# Mutating a minibinder against a Pseudoalteromonas DUF2384 domain-containing protein

Target sequence: MTRSNVNLESTESALVALKAFFSIMTQWRVSEEEQRILLGNPTNEVFETWKCGEATSLEKDVFMRISYVIGIYKNLMTLFPKQNQANEWLHKPNKAFDGSTALGLMLLGQTVHLREVRRYLDAQL

Starting binder, 64 residues: MKRESELSELEKLLKRLLKILIRELKSRDGKGDRDERKIREILRRIAEDAVDLFRIFRRRRRRR

Folding the sequences together gives this model.
Amino acid sequence: MTRSNVNLESTESALVALKAFFSIMTQWRVSEEEQRILLGNPTNEVFETWKCGEATSLEKDVFMRISYVIGIYKNLMTLFPKQNQANEWLHKPNKAFDGSTALGLMLLGQTVHLREVRRYLDAQL
Amino acid sequence: MKRESELSELEKLLKRLLKILIRELKSRDGKGDRDERKIREILRRIAEDAVDLFRIFRRRRRRR
Repeated sequence: MTRSNVNLESTESALVALKAFFSIMTQWRVSEEEQRILLGNPTNEVFETWKCGEATSLEKDVFMRISYVIGIYKNLMTLFPKQNQANEWLHKPNKAFDGSTALGLMLLGQTVHLREVRRYLDAQL
Repeated sequence: MKRESELSELEKLLKRLLKILIRELKSRDGKGDRDERKIREILRRIAEDAVDLFRIFRRRRRRR
């Protein structure tokens, strides 16, 4: 387990940020295994505590990942007037990702991959 | 009914989150540490996106 000297967020901010992340995951229909990857591959035990609302703090990297996910969600709602179109975009093959899906890129597991999708969508606004 | 439940729940969560983040940003003001600056940037970005989402939620509730 790696610690970077940081208990960066209050318990309340960690809980609410995670709940927002999971709400987005439900709308996007992202599986629990995929959700764990997007959050930085916490162990299954830690991931279950986050899902049950038992997180006490989050590392900076996890908050950064959630921030990118929220930004992607915001950009999709800006670009697509119908919610089902916004929610389905991640699953569609895309020329910008060499025929892969944006979710496929995000599932490569590094924070930079989330940033790349966020930045791609920023450029489409 | 179902769409209202999902979107309404996220909107409530983002409202709570925004209030928390504003408080956190105020309490972290003035710290010069690089880690602290990065934390503030992350929190600020979330807050900005939440504000943008509130505008979109309001627009979708009004006539299109």

All structures and binding effects described here were computed, so they are plausible predictions rather than measurements.

## R45F, D49H, L53E and I56V

The sequence containing these mutations was predicted to bind far more loosely than the starting design, our template. The model could not place it reliably, leaving only the old contacts to reason from. On the binder's second helix, Asp49 had formed salt bridges with target Lys74 and Arg118, while Leu53 lay against target Tyr73, Lys74 and Met77. Removing the first charge and pushing another into a greasy patch could both have hurt.

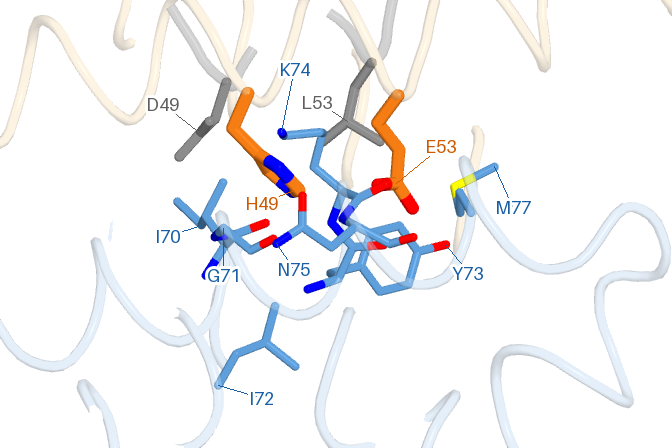
D49H and L53E laid onto the template's pose near target Tyr73, Lys74 and Met77, with old side chains gray, new ones orange and target residues blue. Each close-up shows one of several predicted models, with close polar atoms joined by dashes; a bond that most other predictions lack is treated as absent in the text.

## K38Y, I42A, D49W and D52E

For this set, predicted binding worsened sharply. Binder Trp49 spread across the target from Ser67 to Lys74 and touched Arg118, but could form no salt bridges. Binder Ala42 lost touch with target Lys60, although Tyr38 now reached it, and binder Glu52 still paired with target Lys74. The extra aromatic contact apparently did not repay the lost charge and the shortened side chain.

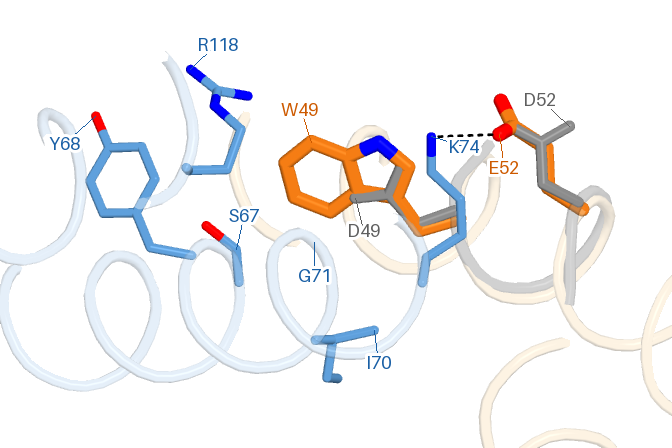
D49W and D52E with target Ser67, Ile70, Lys74 and Arg118.

## E6S, L17W, E24H and R60H

This variant was one to drop, with much poorer predicted binding. Binder Arg60 had hydrogen-bonded to target Gln83 and the backbone of Met77, Phe80 and Pro81; the shorter histidine only grazed that region. On the first helix, binder Trp17 gained a hydrogen bond to target Ser13 and reached Phe63 and Ile70. Losing the arginine's network may have outweighed those gains.

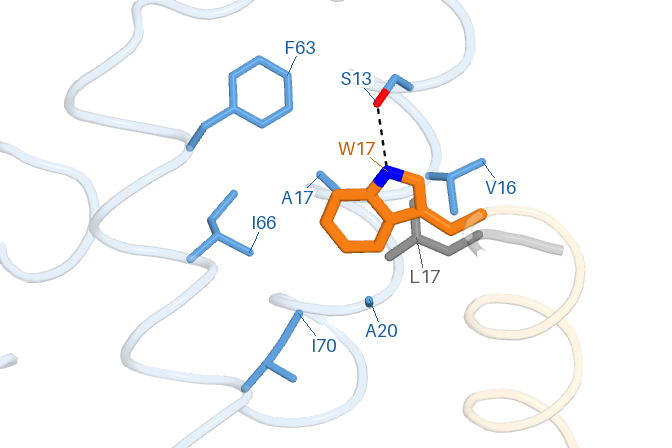
L17W with target Ser13, Val16, Ala17, Phe63 and Ile70.

## R3L, K38D and L43F

These mutations raised predicted affinity, and the variant became the template. Binder Leu3 settled against target Gln83, and binder Phe43 against target Phe63, where neither predecessor had made lasting contact. At binder position 38, a lysine brushing target Lys60 became an aspartate salt-bridged to it, turning likely repulsion into attraction. Each change made chemical sense, but their contributions could not be separated.

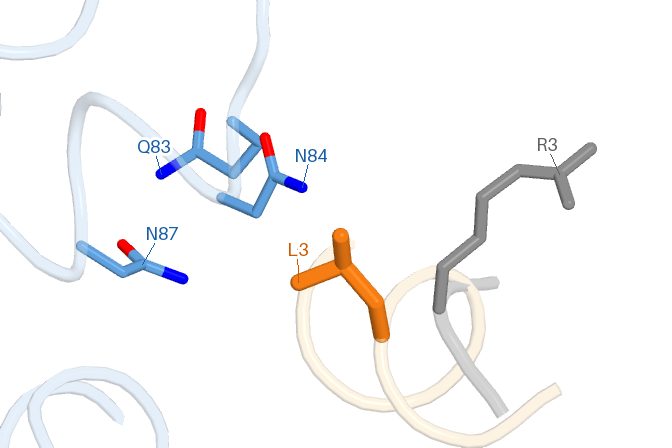
R3L with target Gln83, Asn84 and Asn87.

## R16H, R23Y and L53F

Together these greatly weakened predicted binding. Binder Phe53 kept contact with target Tyr73 but lost Lys74 and Met77, suggesting that the rigid ring fitted less well than leucine. Binder Tyr23 gave up the arginine's salt bridge to target Glu12, although His16 hydrogen-bonded to that glutamate.

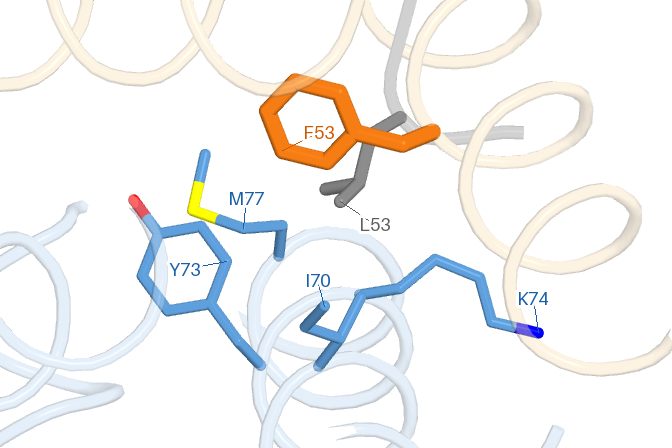
L53F with target Tyr73, Lys74 and Met77.

## E6Q, L13E, I20L and D29A

The sequence carrying these mutations was predicted to bind more tightly and became the new template. Binder Glu13 stayed against target Lys19 and Ala20 and added a hydrogen bond to Ser23. Binder Leu20 kept the isoleucine's partners, Gln6 remained beside target Gln27, and Ala29 in the loop stayed clear of the target.

The end of the first helix also engaged: binder Glu24, previously close to the like charge of target Glu9, now hydrogen-bonded to its backbone and touched Leu8. That closer fit may have helped, even though binder Arg23 lost its salt bridge to target Glu12.

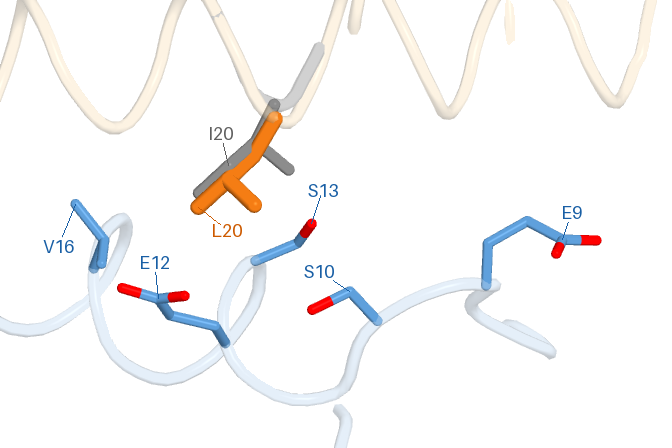
I20L with target Glu12, Ser13 and Val16.

## L7I, R45Q and L53I

Here predicted binding held about level, and the template stayed. Binder Ile7 still met target Gln83, and position 45 remained marginal. Binder Ile53 lost target Tyr73 but kept Lys74 and Met77, which seemed sufficient. Binder Asp49 lost its salt bridge to target Lys74 without evident cost.

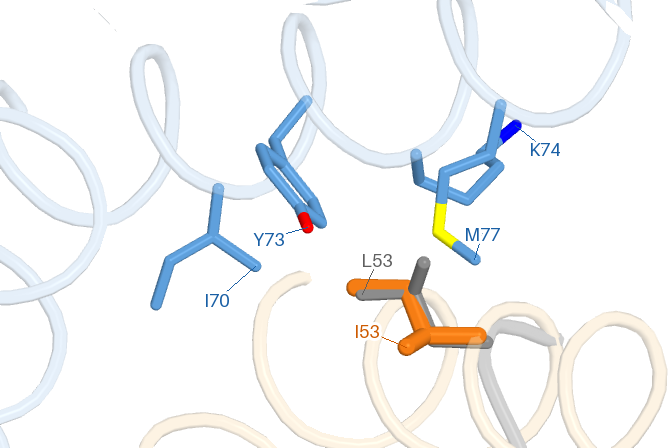
L53I with target Tyr73, Lys74 and Met77.

## E13D, L17Q, R45Y and F57V

This variant was set aside, as its predicted binding was far poorer and no dependable complex emerged. In the template, binder Leu17 covered target Val16 and Ala17, and binder Phe57 leaned on target Met77. Making one polar and the other smaller plausibly weakened hydrophobic contacts on both helices.

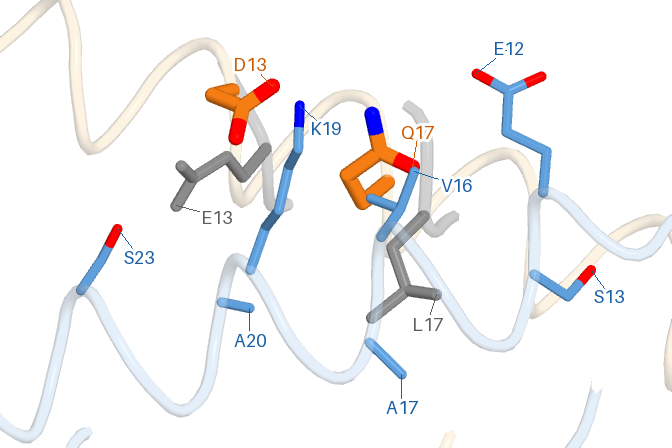
E13D and L17Q laid onto the template's pose near target Val16, Ala17, Lys19 and Ser23.

## E24L, I42N and F57Y

These substitutions lowered predicted affinity substantially. Binder Leu24 could not reproduce the glutamate's hydrogen bonds to the backbone of target Glu9 and Ser10. Binder Asn42 traded nonpolar contact with target Lys60, Phe63 and Met64 for hydrogen bonds to Ser67 and the Phe63 backbone, probably a poor exchange on such a surface. Binder Tyr57 retained target Met77.

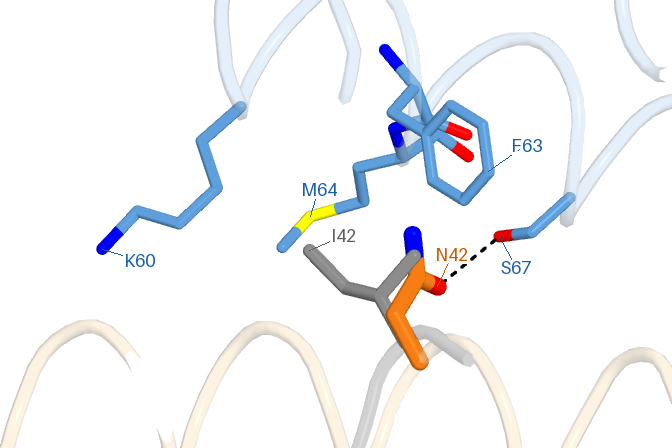
I42N with target Lys60, Phe63, Met64 and Ser67.

## K19R, L53I and R63A

These left predicted binding essentially unchanged, so the template was kept. Binder positions 19 and 63 had no persistent target partner before or after. Binder Ile53 again held target Lys74 and Met77 without Tyr73, reinforcing the view that either branched aliphatic side chain would serve.

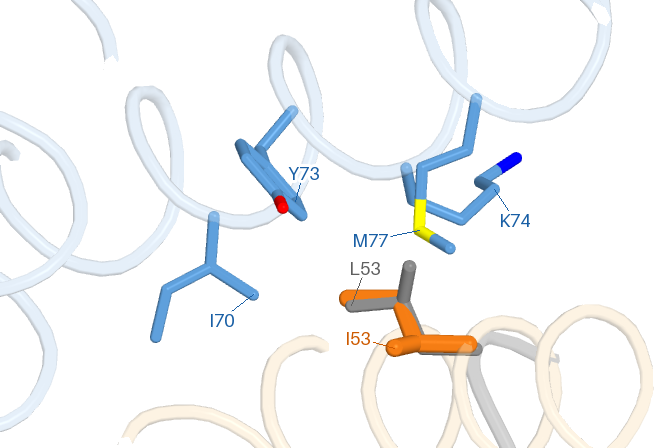
L53I with target Ile70, Tyr73, Lys74 and Met77.

## L3V, L10K and R16N

The sequence with these mutations bound much more loosely in the model, and its pose shifted. Binder Leu10 had nestled among target Ala20, Ser23, Ile24 and Tyr73. Lysine moved off to target Thr26 and Gln27 while binder Leu14 took over much of the patch, as though the site rejected a charge. Binder Val3 also lost target Gln83, and Asn16 lost the arginine's salt bridge to target Glu12.

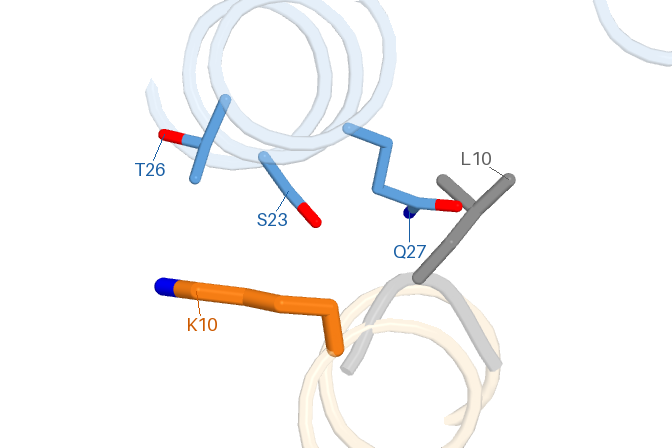
L10K with target Ser23, Thr26 and Gln27, the old binder laid onto the new pose.

## L7K, L10Y and D49N

With this trio, predicted binding deteriorated markedly. Binder Lys7 and Tyr10 kept the leucines' partners, but nearby Glu13 lost its hydrogen bond to target Ser23, perhaps displaced by the bulkier ring. Binder Asn49, similar in shape to aspartate but neutral, lost the salt bridges to target Lys74 and Arg118, pointing to charge as important there.

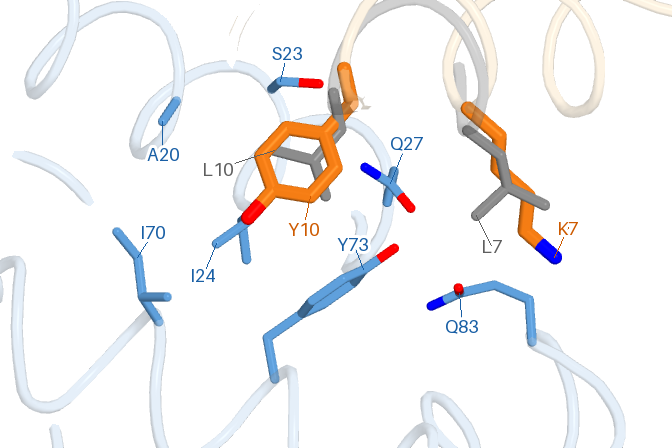
L10Y and L7K with target Ala20, Ile24, Tyr73 and Gln83.

## L7I, D35E and D52T

This variant brought no real gain or loss in predicted binding and was not carried forward. Binder Ile7 still touched target Gln83, and binder Glu35 preserved the salt bridge to target Lys60. Binder Thr52 stayed against target Lys74 without a charge, so that salt bridge looked dispensable, perhaps because Asp49 paired with the same lysine.

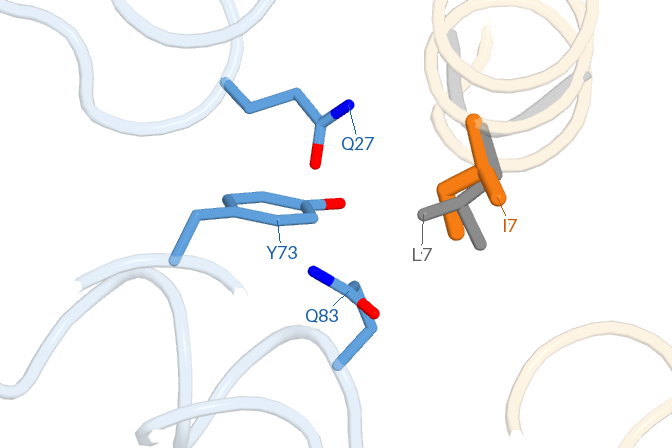
L7I with target Gln27, Tyr73 and Gln83.

## E9Q, E13D and I56L

These kept predicted affinity about where it was, and the template stood. Binder Asp13 lost contact with target Lys19 but retained the hydrogen bond to Ser23. Binder Leu56 covered target Met77 and Thr78 as isoleucine had, and position 9 remained peripheral. E13D was therefore unlikely to have caused the earlier collapse alone.

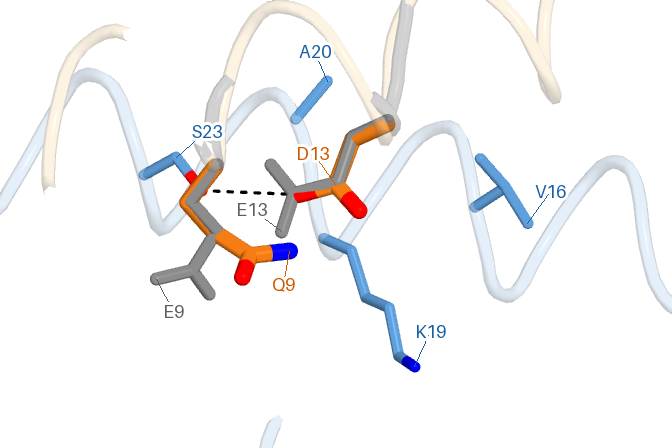
E13D and E9Q with target Lys19, Ala20 and Ser23.

## L17I, E24S, R45L and D49E

This combination severely weakened predicted binding. Binder Ile17 lost target Ala17, and binder Ser24 lost the backbone hydrogen bonds to target Glu9 and Ser10. Binder Glu49 kept its salt bridges to target Lys74 and Arg118, so lost charge there was not the explanation. Its extra length may have mattered, but the loosened first helix seemed the likelier cause.

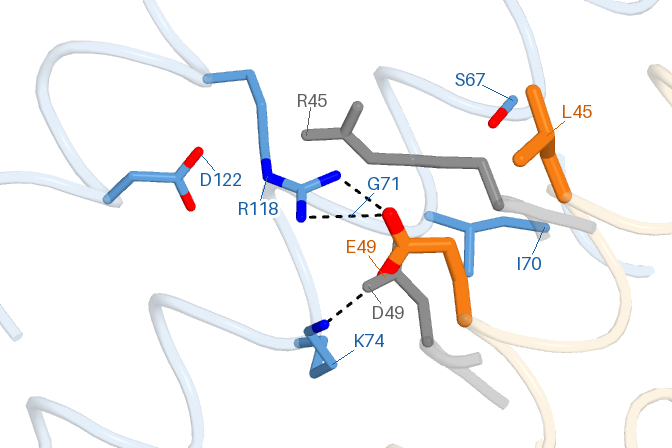
D49E and R45L with target Ser67, Ile70, Lys74 and Arg118.

## L7M, L20N and D38Y

The sequence bearing these changes was predicted to bind more loosely. Binder Asn20 lost target Val16, a nonpolar partner better suited to leucine, and binder Met7 only skimmed target Gln83. Binder Tyr38 replaced the salt bridge to target Lys60 with a hydrogen bond to its backbone. Any of these could have contributed.

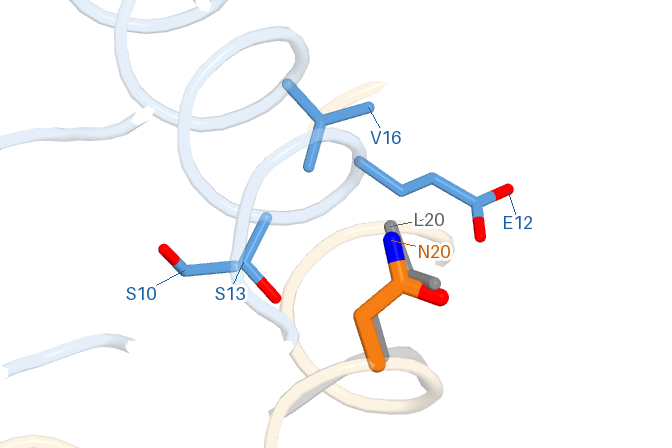
L20N with target Glu12, Ser13 and Val16.

## E9P, L10S and D35K

For this group, predicted binding fell steeply and the pose moved. Binder Ser10 left the hydrophobic patch around target Ile24 and Tyr73, and binder Leu14 again moved in. Proline at binder position 9 probably strained the helix. Binder Lys35 lost the salt bridge to target Lys60, as charge reversal would lead one to expect.

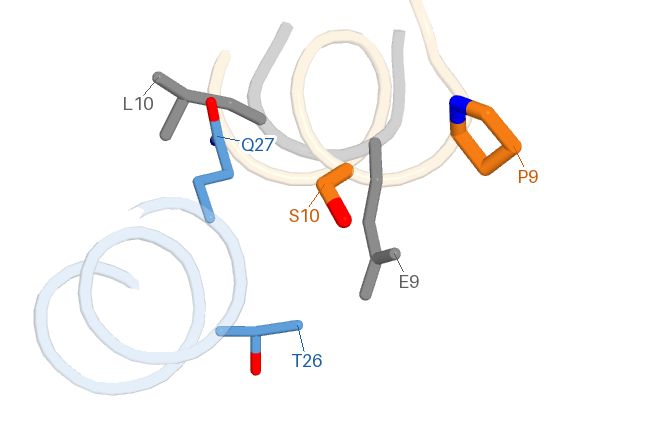
L10S and E9P with target Thr26 and Gln27, the old binder laid onto the new pose.

## L3N, Q6T and I39W

This variant was dropped for weaker predicted binding. Binder Asn3 and Thr6 still met target Gln83 and Gln27, respectively. Binder Trp39 reached target Glu59 and Phe63 but lost Val6, while binder Glu24 lost its backbone hydrogen bonds. The large ring may have disturbed the fit against the target's N-terminal loop.

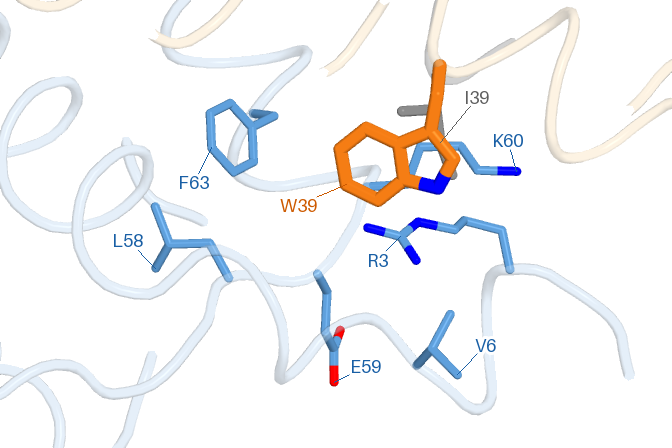
I39W with target Val6, Glu59, Lys60 and Phe63.

## L3K, Q6K and I39M

These mutations reduced predicted affinity. Neither new binder lysine engaged the target, and binder Leu7 came away from target Gln83. Binder Met39, like tryptophan, gained target Phe63 but lost Val6, and binder Glu24 again lost its hold on the target's Glu9 backbone. Isoleucine seemed better shaped for this corner.

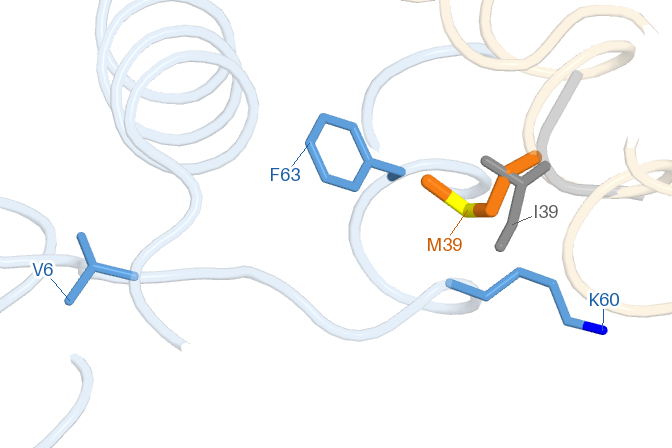
I39M with target Val6, Lys60 and Phe63.

## What the target wants from a binder

The best design carried R3L, K38D and L43F together with E6Q, L13E, I20L and D29A. It had a confidently modelled interface and better predicted binding than the start.

Final sequence: MKLESQLSELEKELKRLLKLLIRELKSRAGKGDRDERDIREIFRRIAEDAVDLFRIFRRRRRRR

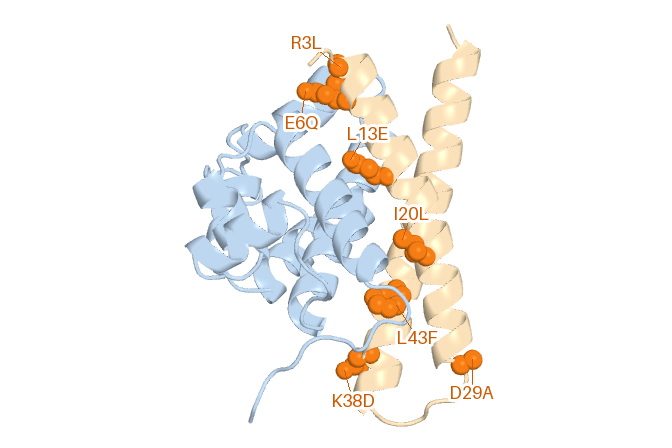
The final complex, with the target pale blue, the binder pale orange and side chains that differ from the start as orange spheres.

The predictions favored a nonpolar stripe on each binder helix. On the first, Leu10 covered target Ala20, Ile24 and Tyr73, Leu17 and Leu20 met target Val16, and Leu3 and leucine or isoleucine at 7 met target Gln83. On the second, Ile39 reached target Val6, Ile42 and Phe43 met target Phe63, and Ile46 met target Ser67. Leucine or isoleucine at 53 and 56, along with Phe57, surrounded target Met77.

Around these stripes, the model favored acids at binder positions 35 and 38 for target Lys60, and Asp49 for target Lys74 and Arg118. An acid at binder position 13 suited target Ser23, binder Arg16 paired with target Glu12, and binder Glu24 and Arg60 gripped the backbone of target loops.

The predictions argued against polar or charged replacements within the stripes, larger rings at binder positions 10, 17, 39 or 53, and lysines facing target Lys60. Because mutations were always tested in groups, these preferences remain inferences.